# Mutating a nanobody against an RsuA/RluA-like pseudouridine synthase domain

The target is a pseudouridine synthase RsuA/RluA-like domain-containing protein from Saprospirales, and the sequence used here may be one domain of it. Enzymes of this family convert uridine in RNA to pseudouridine.

Target sequence: MLQIHIIKETKDWMVISKPAGIQVERNPFGPSVESLVYAHLEAERRNPYVGIVHRLDRVTTGVVLVAKHRSVLRKLNRQFVEKDVRKTYLAAVSQPPPSEQGTLHHWLEKDRAAKRAIVHKEPIGKARECLLNYKVLTTTSDNRTLLELEPLTGRYHQIRAQLAFEGCPVAGDVHYGAAQPYQDHHIMLHAWKLEFFDERKKDRRLVEAPLPEWAEALK

The binder is a nanobody, a single antibody domain that meets its target mainly through three loops, CDR1, CDR2 and CDR3. Its residues are numbered sequentially along the chain, not by an antibody scheme.

Starting design: QVQLVESGGGLVQPGGSLRLSCAASGFTFSPDLMAWFRQAPGKEREGVSWLRVKSGRTTYVDSVKDRFTISRHNANNTVYLQMNMLKPEDTAIYYCAAFVNPGGGGPDNPKIYWGQGTQVTVSS

Predicted complex (target, then binder):
Amino acid sequence: MLQIHIIKETKDWMVISKPAGIQVERNPFGPSVESLVYAHLEAERRNPYVGIVHRLDRVTTGVVLVAKHRSVLRKLNRQFVEKDVRKTYLAAVSQPPPSEQGTLHHWLEKDRAAKRAIVHKEPIGKARECLLNYKVLTTTSDNRTLLELEPLTGRYHQIRAQLAFEGCPVAGDVHYGAAQPYQDHHIMLHAWKLEFFDERKKDRRLVEAPLPEWAEALK
Amino acid sequence: QVQLVESGGGLVQPGGSLRLSCAASGFTFSPDLMAWFRQAPGKEREGVSWLRVKSGRTTYVDSVKDRFTISRHNANNTVYLQMNMLKPEDTAIYYCAAFVNPGGGGPDNPKIYWGQGTQVTVSS
């Protein structure tokens, strides 16, 4: 049985470290963050509430915040809508972007048939504006590069698609043009940090997932 | 309807200071995030600083940290960028941006409004 990795749990919410290969919401085909959290909470009370606040791609690892009550879900959801949450990701790419830091500014639309995001350099049709701040943390002599990323928007596959469009797809992300896979349903993209406001404590919380091995190796 | 109007740009010597203003009007919903971006000649537009309106929390890119300060005047929806210790590499058109999430929309569906930009030139 796949075990859930709990980073922090309070009366109102919990943050888990999502493994690669599962999605956040329930599905008929296997475990999810939602189903694993439900099973965890069911050990202590009947019919527990599990509120999904936000999602990561199946192939992405890292922090996922979950509400334990409906009223908490509403409050957390409002913070995400109001941009009062800070999300920090790590990604490995096979070569550095042109600048040590910057903002990728594109227009993105979802291609449902191909199950991928299509990125444009200019406004077009129904494509939606997307912004991704990045900073190079390290670059090895063979050009393997660790990026710190802060998305200011949360479009479908945004980080993966924007980096690929700029010529530096996430390592292992063959769906977006990486040369080699990494692991089954696993790319080198990690939701590293999440900062949000804890209404009960009237204080901001910073929760951090453990670094994956590929990120440790790129130090 | 929605308007962001930047002002306060100009020519300044290295080491000097400027204060940029961004007056925002015409919003049906209050902005959730207000930001300054800049675009240097021949370069892509990049983020400089952003302010989360509800919490008041601010973020800066490393190259301007401790030199620039973003702030907001709640009563008139004006955002400022105080720029101190200016360097030639700060030369750019500076743009104000507002991120607005209409009521009932999901957290990942903001509309982004941009100002026309104001030129900052730091002569070497």
């Amino acid at each position: 049985m796949l075990q859930i990795h709990i980073i922090k749990e309070t009366k109102d919410w919990m943050v888990i470290s999502k493994p690669a290969g599962i999605q956040v919401e329930r599905n008929p085909f296997g475990p999810s963050v939602e189903s694993l959290v439900y099973a965890h909470l069911e050990a202590e009370r009947r019919n527990p509430y599990v509120g999904i606040v936000h999602r990561l791609d199946r192939v992405t690892t890292g922090v996922v915040l979950v509400a334990k009550h409906r009223s908490v879900l509403r409050k957390l959801n409002r913070q995400f809508v109001e941009k009062d949450v800070r999300k920090t990701y790590l990604a490995a790419v096979s070569q550095p972007p042109p600048s040590e830091q910057g903002t990728l500014h594109h227009w993105l639309e979802k291609d449902r048939a191909a199950k991928r995001a299509i990125v444009h350099k200019e406004p077009i049709g129904k494509a939606r504006e997307c912004l991704l701040n990045y900073k190079v943390l390290t670059t090895t002599s063979d050009n393997r590069t660790l990026l710190e990323l802060e998305p200011l928007t949360g479009r479908y596959h945004q980080i993966r698609a924007q980096l690929a469009f700029e010529g530096c797809p996430v390592a292992g992300d063959v769906h977006y043009g990486a040369a080699q896979p990494y692991q089954d349903h696993h790319i080198m993209l990690h939701a590293w940090k999440l900062e949000f406001f804890d209404e009960r404590k009237k204080d901001r919380r910073l929760v951090e997932a453990p670094l994956p091995e590929w990120a440790e190796a790129l130090k | 309807q929605v308007q962001l109007v930047e002002s306060g740009g100009g020519l300044v010597q290295p080491g000097g200071s400027l204060r940029l203003s961004c007056a925002a009007s015409g919003f049906t919903f209050s902005p959730d995030l207000m930001a300054w971006f800049r675009q240097a000649p021949g370069k892509e537009r990049e983020g400089v600083s952003w302010l989360r309106v509800k919490s008041g929390r601010t973020t800066y890119v490393d190259s301007v940290k401790d030199r620039f300060t973003i702030s907001r005047h709640n009563a008139n929806n004006t955002v400022y960028l105080q720029m101190n210790m200016l360097k030639p590499e700060d030369t750019a058109i500076y743009y104000c941006a507002a991120f607005v999430n209409p009521g009932g929309g999901g957290p990942d569906n903001p509309k982004i409004y941009w100002g026309q930009g104001t030129q900052v030139t730091v002569s070497s």

Every structure, and every verdict on whether a mutation helped or hurt binding, came from computation and not from an experiment.

In the starting model, CDR1 and CDR2 sat over the target's Glu82, Lys83 and Asp84. Leu33 lay against Lys83, Lys54 formed a salt bridge with Glu82, and Arg52 formed one with Glu150 while its side chain hydrogen-bonded to the backbone of Lys83. CDR3 covered a second patch. There, Pro107 touched Phe80 and Val81, Asp108 and Pro110 lay near Arg155, Asn109 hydrogen-bonded to Arg128 and Arg155, and Ile112 rested on Glu129 and Leu131. Framework residues added contacts at the edges, including a salt bridge from Glu44 to Lys121. Each design below changed the incumbent, meaning the best design up to that point.

1. The first design carried L33P, in CDR1. Its predicted binding was greatly reduced, and the starting design remained the incumbent. Leu33 had lain against the target's Lys83, while the model with Pro33 gave no reliable placement from which to read new contacts. A likely reason is that proline offers less greasy bulk than leucine to cover the lysine side chain.

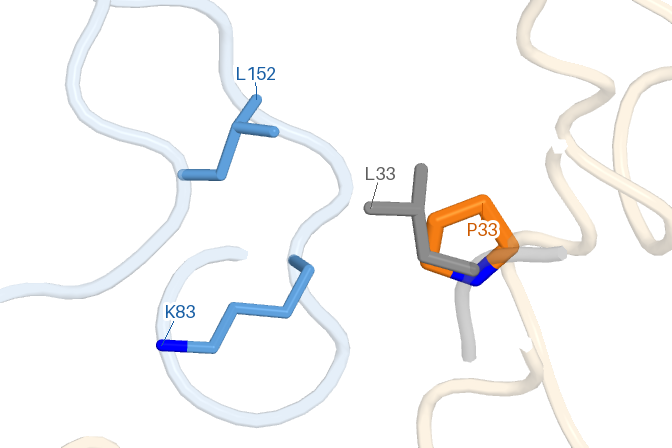
Close-up of L33P, with the old side chain gray, the new one orange, and the target's Lys83 and Leu152 blue. In every panel, a dashed line is a polar contact in that particular model; the text follows the consensus of the predictions, so the two can differ.

2. N109F, in CDR3, was disfavored by the calculation, so the incumbent stood. Asn109 had hydrogen-bonded to the target's Arg128 and Arg155, but Phe109 made only slight contact with Arg155. Nearby, Phe99 gained contact with Lys83, while Pro107 lost Phe80 and Asp108 lost Gly154. The loss probably reflects the swap of a polar side chain for one that cannot hydrogen-bond to the two arginines.

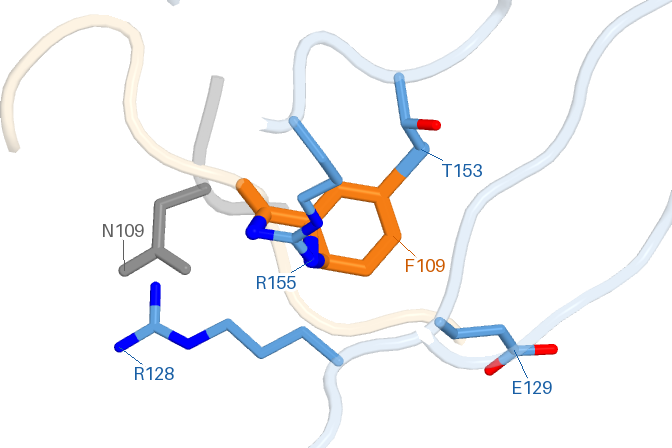
Close-up of N109F, with the target's Arg128, Glu129, Thr153 and Arg155.

3. The next design returned to CDR1 with L33S, and its predicted affinity was far lower than the incumbent's. Again the contact between Leu33 and the target's Lys83 had no dependable replacement, because the complex was not modelled with confidence. Serine is both smaller and more polar than leucine, which may leave this spot poorly filled.

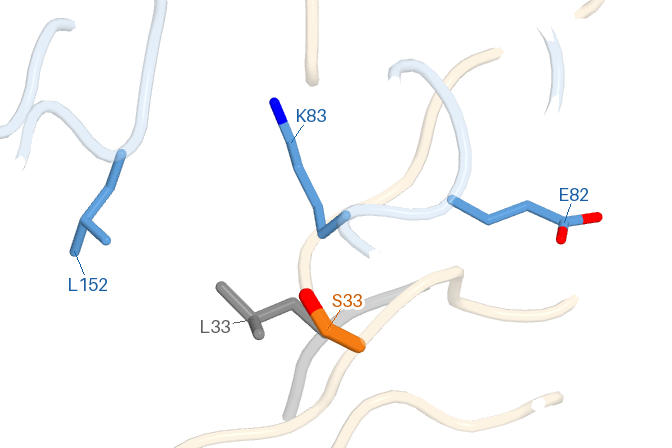
Close-up of L33S, with the target's Glu82, Lys83 and Leu152.

4. K54G, in CDR2, was predicted to be strongly deleterious, and the incumbent did not change. Lys54 had formed a salt bridge with the target's Glu82. Glycine has no side chain with which to form one, and the modelled pose was too uncertain to show what took its place. Losing a positive charge opposite an acid is the simplest explanation.

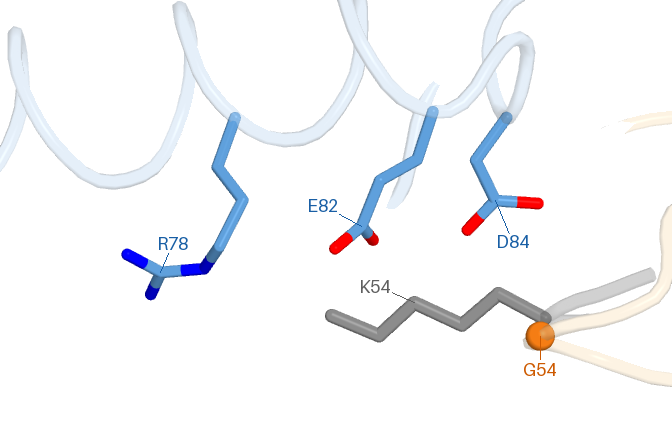
Close-up of K54G, with the target's Arg78, Glu82 and Asp84.

5. With R52D, also in CDR2, the design scored far below the incumbent. Arg52 had been a hub: it formed a salt bridge with the target's Glu150, touched Lys83, Asp84 and Arg86, and hydrogen-bonded through its side chain to the backbone of Lys83. It also sat close to Arg86, a like charge. No trustworthy pose emerged for Asp52. The mutation reversed the charge facing Glu150, which would turn an attraction into a repulsion.

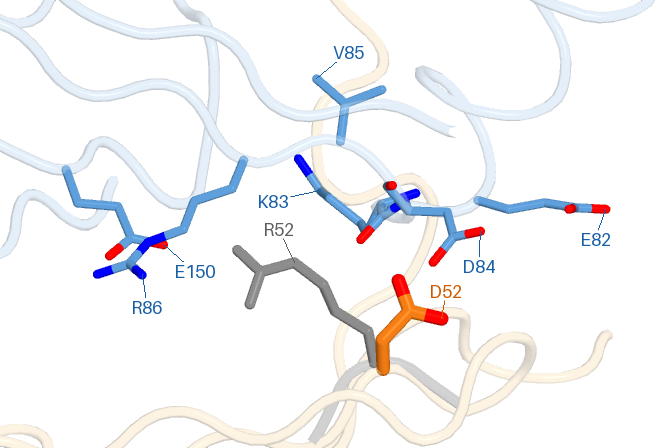
Close-up of R52D laid onto the earlier design's pose, with the target's Glu82, Lys83, Asp84, Val85, Arg86 and Glu150.

6. D108G, in CDR3, brought a large predicted loss of binding, leaving the incumbent in place. Asp108 had touched the target's Gly154, and its backbone had hydrogen-bonded to Arg155. The variant could not be placed with confidence. Removing a negative charge near an arginine may have contributed, but the contacts listed for Asp108 do not by themselves account for so large a drop.

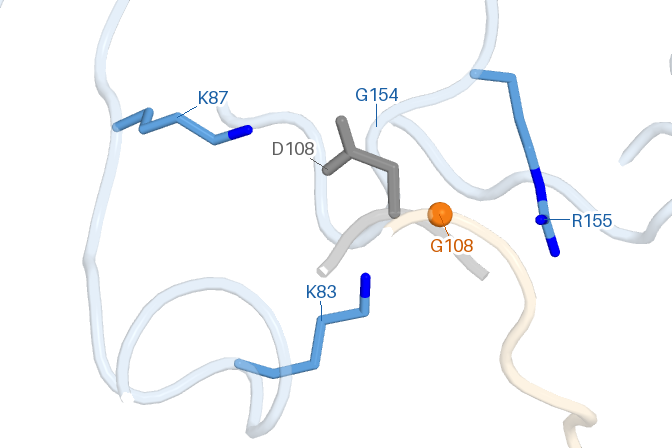
Close-up of D108G, with the target's Lys83, Lys87, Gly154 and Arg155.

7. P110N, in CDR3, was strongly favored by the calculation, and it was carried forward as part of the new incumbent. Pro110 had touched the target's Lys83 and Thr153, with a backbone hydrogen bond to Arg155. Asn110 kept Lys83 and that backbone bond, gave up Thr153, and added a backbone hydrogen bond to Arg128 and a side-chain hydrogen bond to Arg155. Elsewhere, Trp50 gained a hydrogen bond to Glu150 and Phe99 gained contact with Lys83, while Asn109 lost its hydrogen bond to Arg128. The gain probably owes something to asparagine's polar side chain, which can hydrogen-bond where proline's cannot.

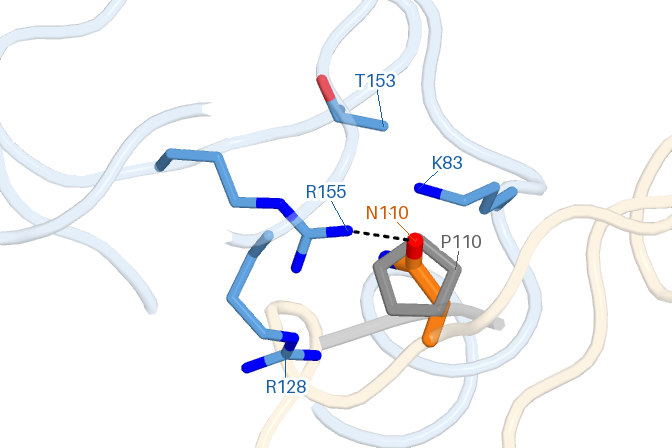
Close-up of P110N, with the target's Lys83, Arg128, Thr153 and Arg155.

8. R52Y, tried on the design with Asn110, was predicted to be deleterious, and the incumbent was kept. Arg52 had formed the salt bridge with the target's Glu150, touched Asp84 and Arg86, and hydrogen-bonded to the backbone of Lys83 and Val85. Tyr52 kept only a packing contact with Lys83. Arg57 gained a salt bridge with Asp84, but Trp50 lost its hydrogen bond to Glu150 and Ser63 its hydrogen bond to Gln101. Tyrosine is large but uncharged, so it could not replace the pairing with Glu150.

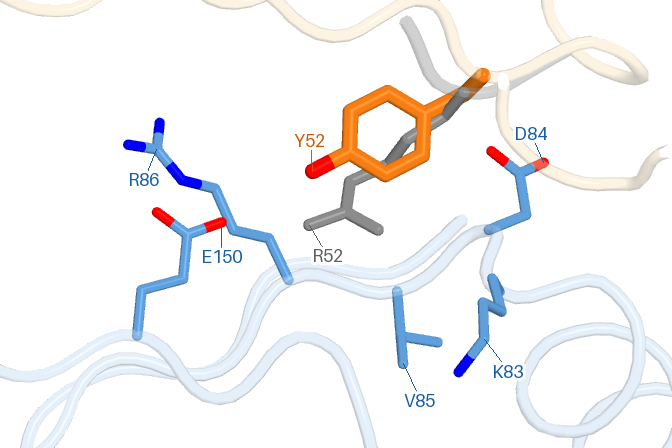
Close-up of R52Y, with the target's Lys83, Asp84, Val85, Arg86 and Glu150.

9. For N109D, in CDR3, predicted binding was improved, and the mutation joined P110N in the incumbent. By this stage Asn109 had only grazed the target's Arg128, whereas Asp109 formed a salt bridge with it. Pairing a negative charge with the arginine is a natural explanation. The shape of the two side chains is nearly the same, so charge is the main difference between them.

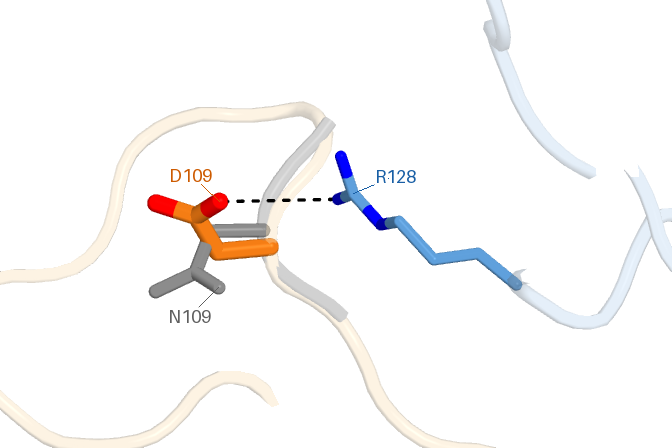
Close-up of N109D, with the target's Arg128.

10. D109W then replaced the new aspartate, and the design scored far below the incumbent, which kept Asp109. Trp109 lay against the target's Arg128 but could not form the salt bridge that Asp109 had made. Here, a broad aromatic surface was apparently no substitute for a negative charge.

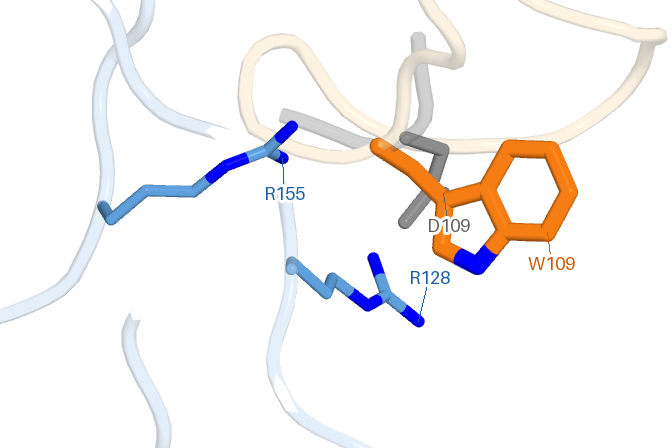
Close-up of D109W, with the target's Arg128 and Arg155.

11. D109V at the same position also gave much lower predicted affinity, and the incumbent again held. The salt bridge to the target's Arg128 disappeared, and Val109 made only faint contact with Arg128 and Arg155. Valine is greasy and uncharged, so it had little to offer two positively charged neighbors.

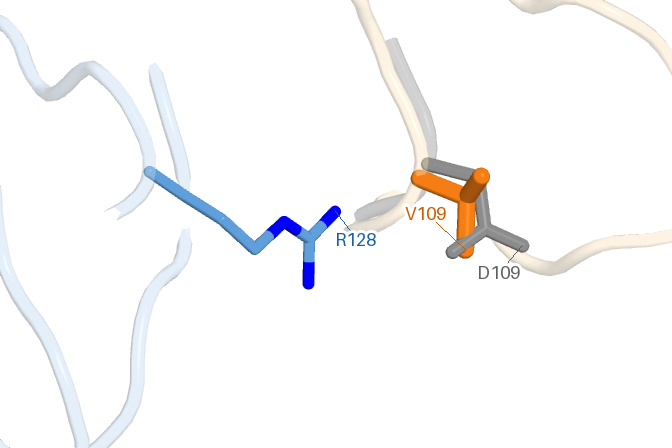
Close-up of D109V, with the target's Arg128.

12. P107E/N110D changed two CDR3 positions together, and the pair was predicted to be beneficial. Both mutations were carried forward alongside N109D. Pro107 had touched the target's Phe80 and Val81; Glu107 kept Phe80 and formed a salt bridge with Lys87. Asn110 had rested on Lys83; Asp110 kept that contact, formed salt bridges with Lys83 and Arg155, and made a backbone hydrogen bond to Arg128. In exchange, Asp109 lost its salt bridge with Arg128. Two added negative charges among lysines and arginines plausibly explain the gain, but the mutations were not tested apart, so neither can be credited alone.

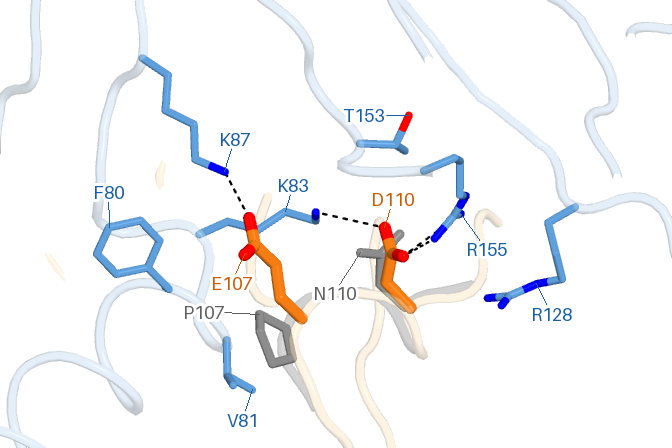
Close-up of P107E/N110D, with the target's Phe80, Val81, Lys83, Lys87, Arg128, Thr153 and Arg155.

13. D109G left predicted binding essentially unchanged, and the incumbent, with Asp109, was retained. In this context Asp109 made only marginal contact with the target's Arg128 and Arg155, and Gly109 did little more than brush Arg128. Asp108 gained a salt bridge with Arg128, while Asp32 lost contact with Lys83 and Phe99 lost Thr153. Since Asp109 no longer held a salt bridge, there was probably little left for glycine to remove.

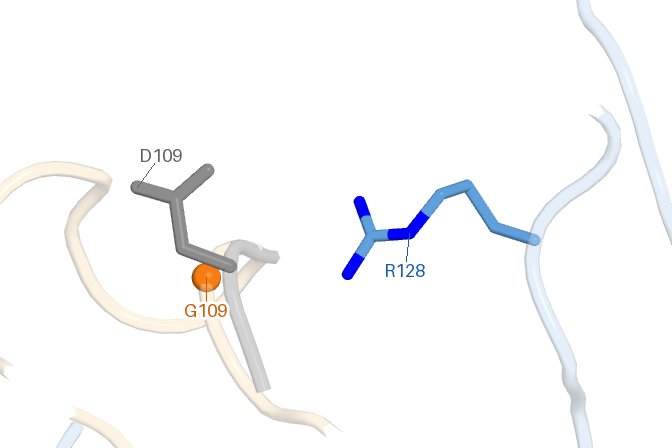
Close-up of D109G, with the target's Arg128.

14. L33I, in CDR1, was disfavored by the calculation, and Leu33 stayed in the incumbent. Both leucine and isoleucine packed against the target's Lys83, and the two are equally greasy and alike in size. The contacts therefore do not explain the predicted loss.

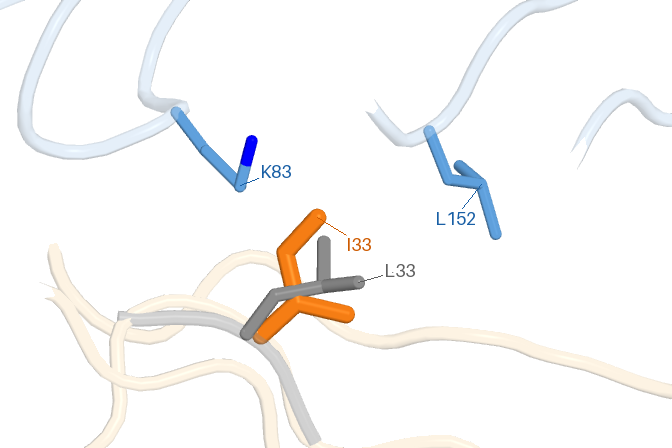
Close-up of L33I, with the target's Lys83 and Leu152.

15. K54Y, in CDR2, brought predicted affinity far below the incumbent's. Lys54 had formed its salt bridge with the target's Glu82 and also touched Asp84. Tyr54 carries no positive charge to set against these two acids, which is the likeliest cause, although the modelled complex was too uncertain to show its contacts.

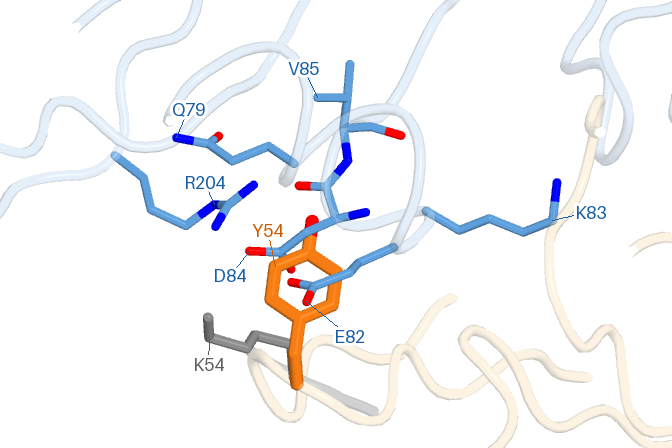
Close-up of K54Y laid onto the earlier design's pose, with the target's Gln79, Glu82, Lys83, Asp84, Val85 and Arg204.

16. I112R, in CDR3, was predicted to be severely deleterious, so Ile112 was retained. The isoleucine had packed against the target's Glu129 and Leu131. No firm pose was obtained for Arg112. An arginine might have been expected to suit Glu129, but it would also put a charged group where a greasy one had met Leu131, and that may be the cost.

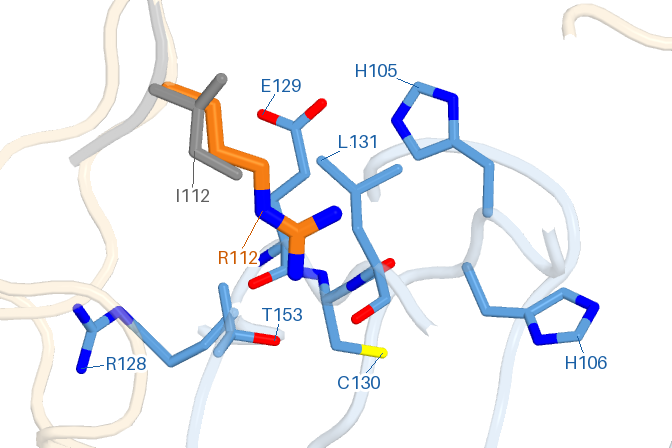
Close-up of I112R laid onto the earlier design's pose, with the target's His105, His106, Arg128, Glu129, Cys130, Leu131 and Thr153.

17. R52N, in CDR2, reduced predicted binding, and the incumbent was not replaced. Asn52 still touched the target's Asp84, and its side chain hydrogen-bonded to the backbone of Glu82 and Lys83. However, the salt bridge with Glu150 was gone, as were the contacts with Arg86 and the backbone of Val85. Trp50 also lost its packing on Asn133 and its hydrogen bond to Glu150. Asparagine is polar but uncharged, so it could replace some of arginine's hydrogen bonds but not its charge pairing.

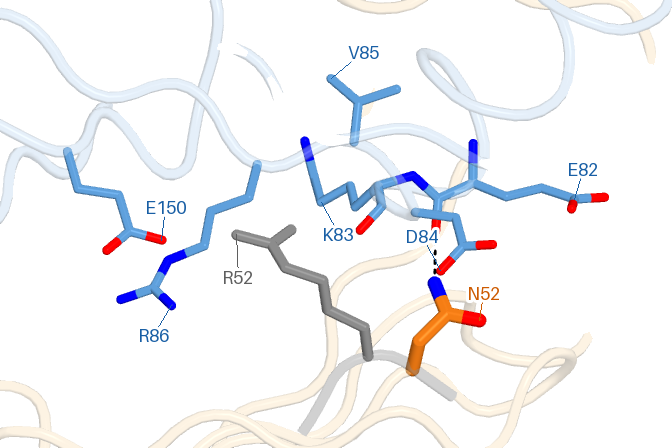
Close-up of R52N, with the target's Glu82, Lys83, Asp84, Val85, Arg86 and Glu150.

The best design overall was the one carrying P107E/N109D/P110D, and its predicted binding was far above that of the starting design.

Final design: QVQLVESGGGLVQPGGSLRLSCAASGFTFSPDLMAWFRQAPGKEREGVSWLRVKSGRTTYVDSVKDRFTISRHNANNTVYLQMNMLKPEDTAIYYCAAFVNPGGGGEDDDKIYWGQGTQVTVSS

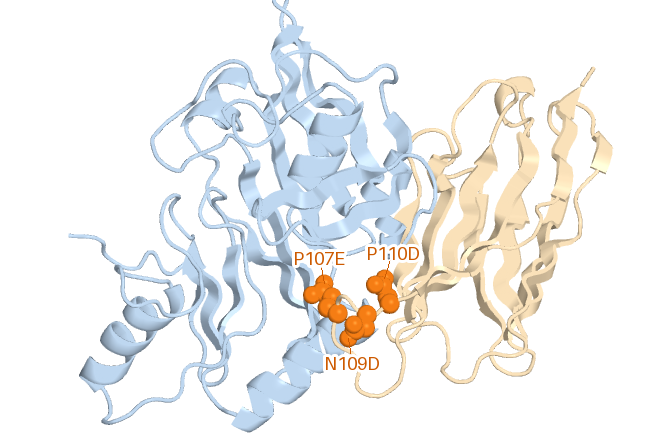
The whole final complex, with the target pale blue, the binder pale orange, and the side chains that differ from the start shown as orange spheres.

## What this target wants from a binder

The predictions favor matching charge to two different patches. Around the target's Glu82, Asp84 and Glu150, they favor positive side chains from CDR2. Lys54 was better than glycine or tyrosine, and Arg52 was better than aspartate, tyrosine or asparagine, so losing either positive charge is best avoided.

Around Lys83, Lys87, Arg128 and Arg155, the predictions favor polar or negative side chains from CDR3. At position 110, asparagine was strongly preferred to proline. Aspartate there improved matters further only in company with Glu107, so their separate worth is unknown. At position 109, aspartate helped while it paired with Arg128, and phenylalanine, tryptophan and valine were all unfavorable. Once the neighboring acids were in place, glycine did equally well, so the value of that aspartate depends on context. Asp108 is best kept, as glycine was strongly disfavored there, though the reason is less clear.

Two positions call for greasy side chains. Position 33, over Lys83, favored leucine over proline, serine and even isoleucine, and position 112, against Leu131, favored isoleucine over arginine. Other contacts, such as those of Phe99, Arg57 and Glu44, were present in the final model but never tested by mutation, so their importance remains open.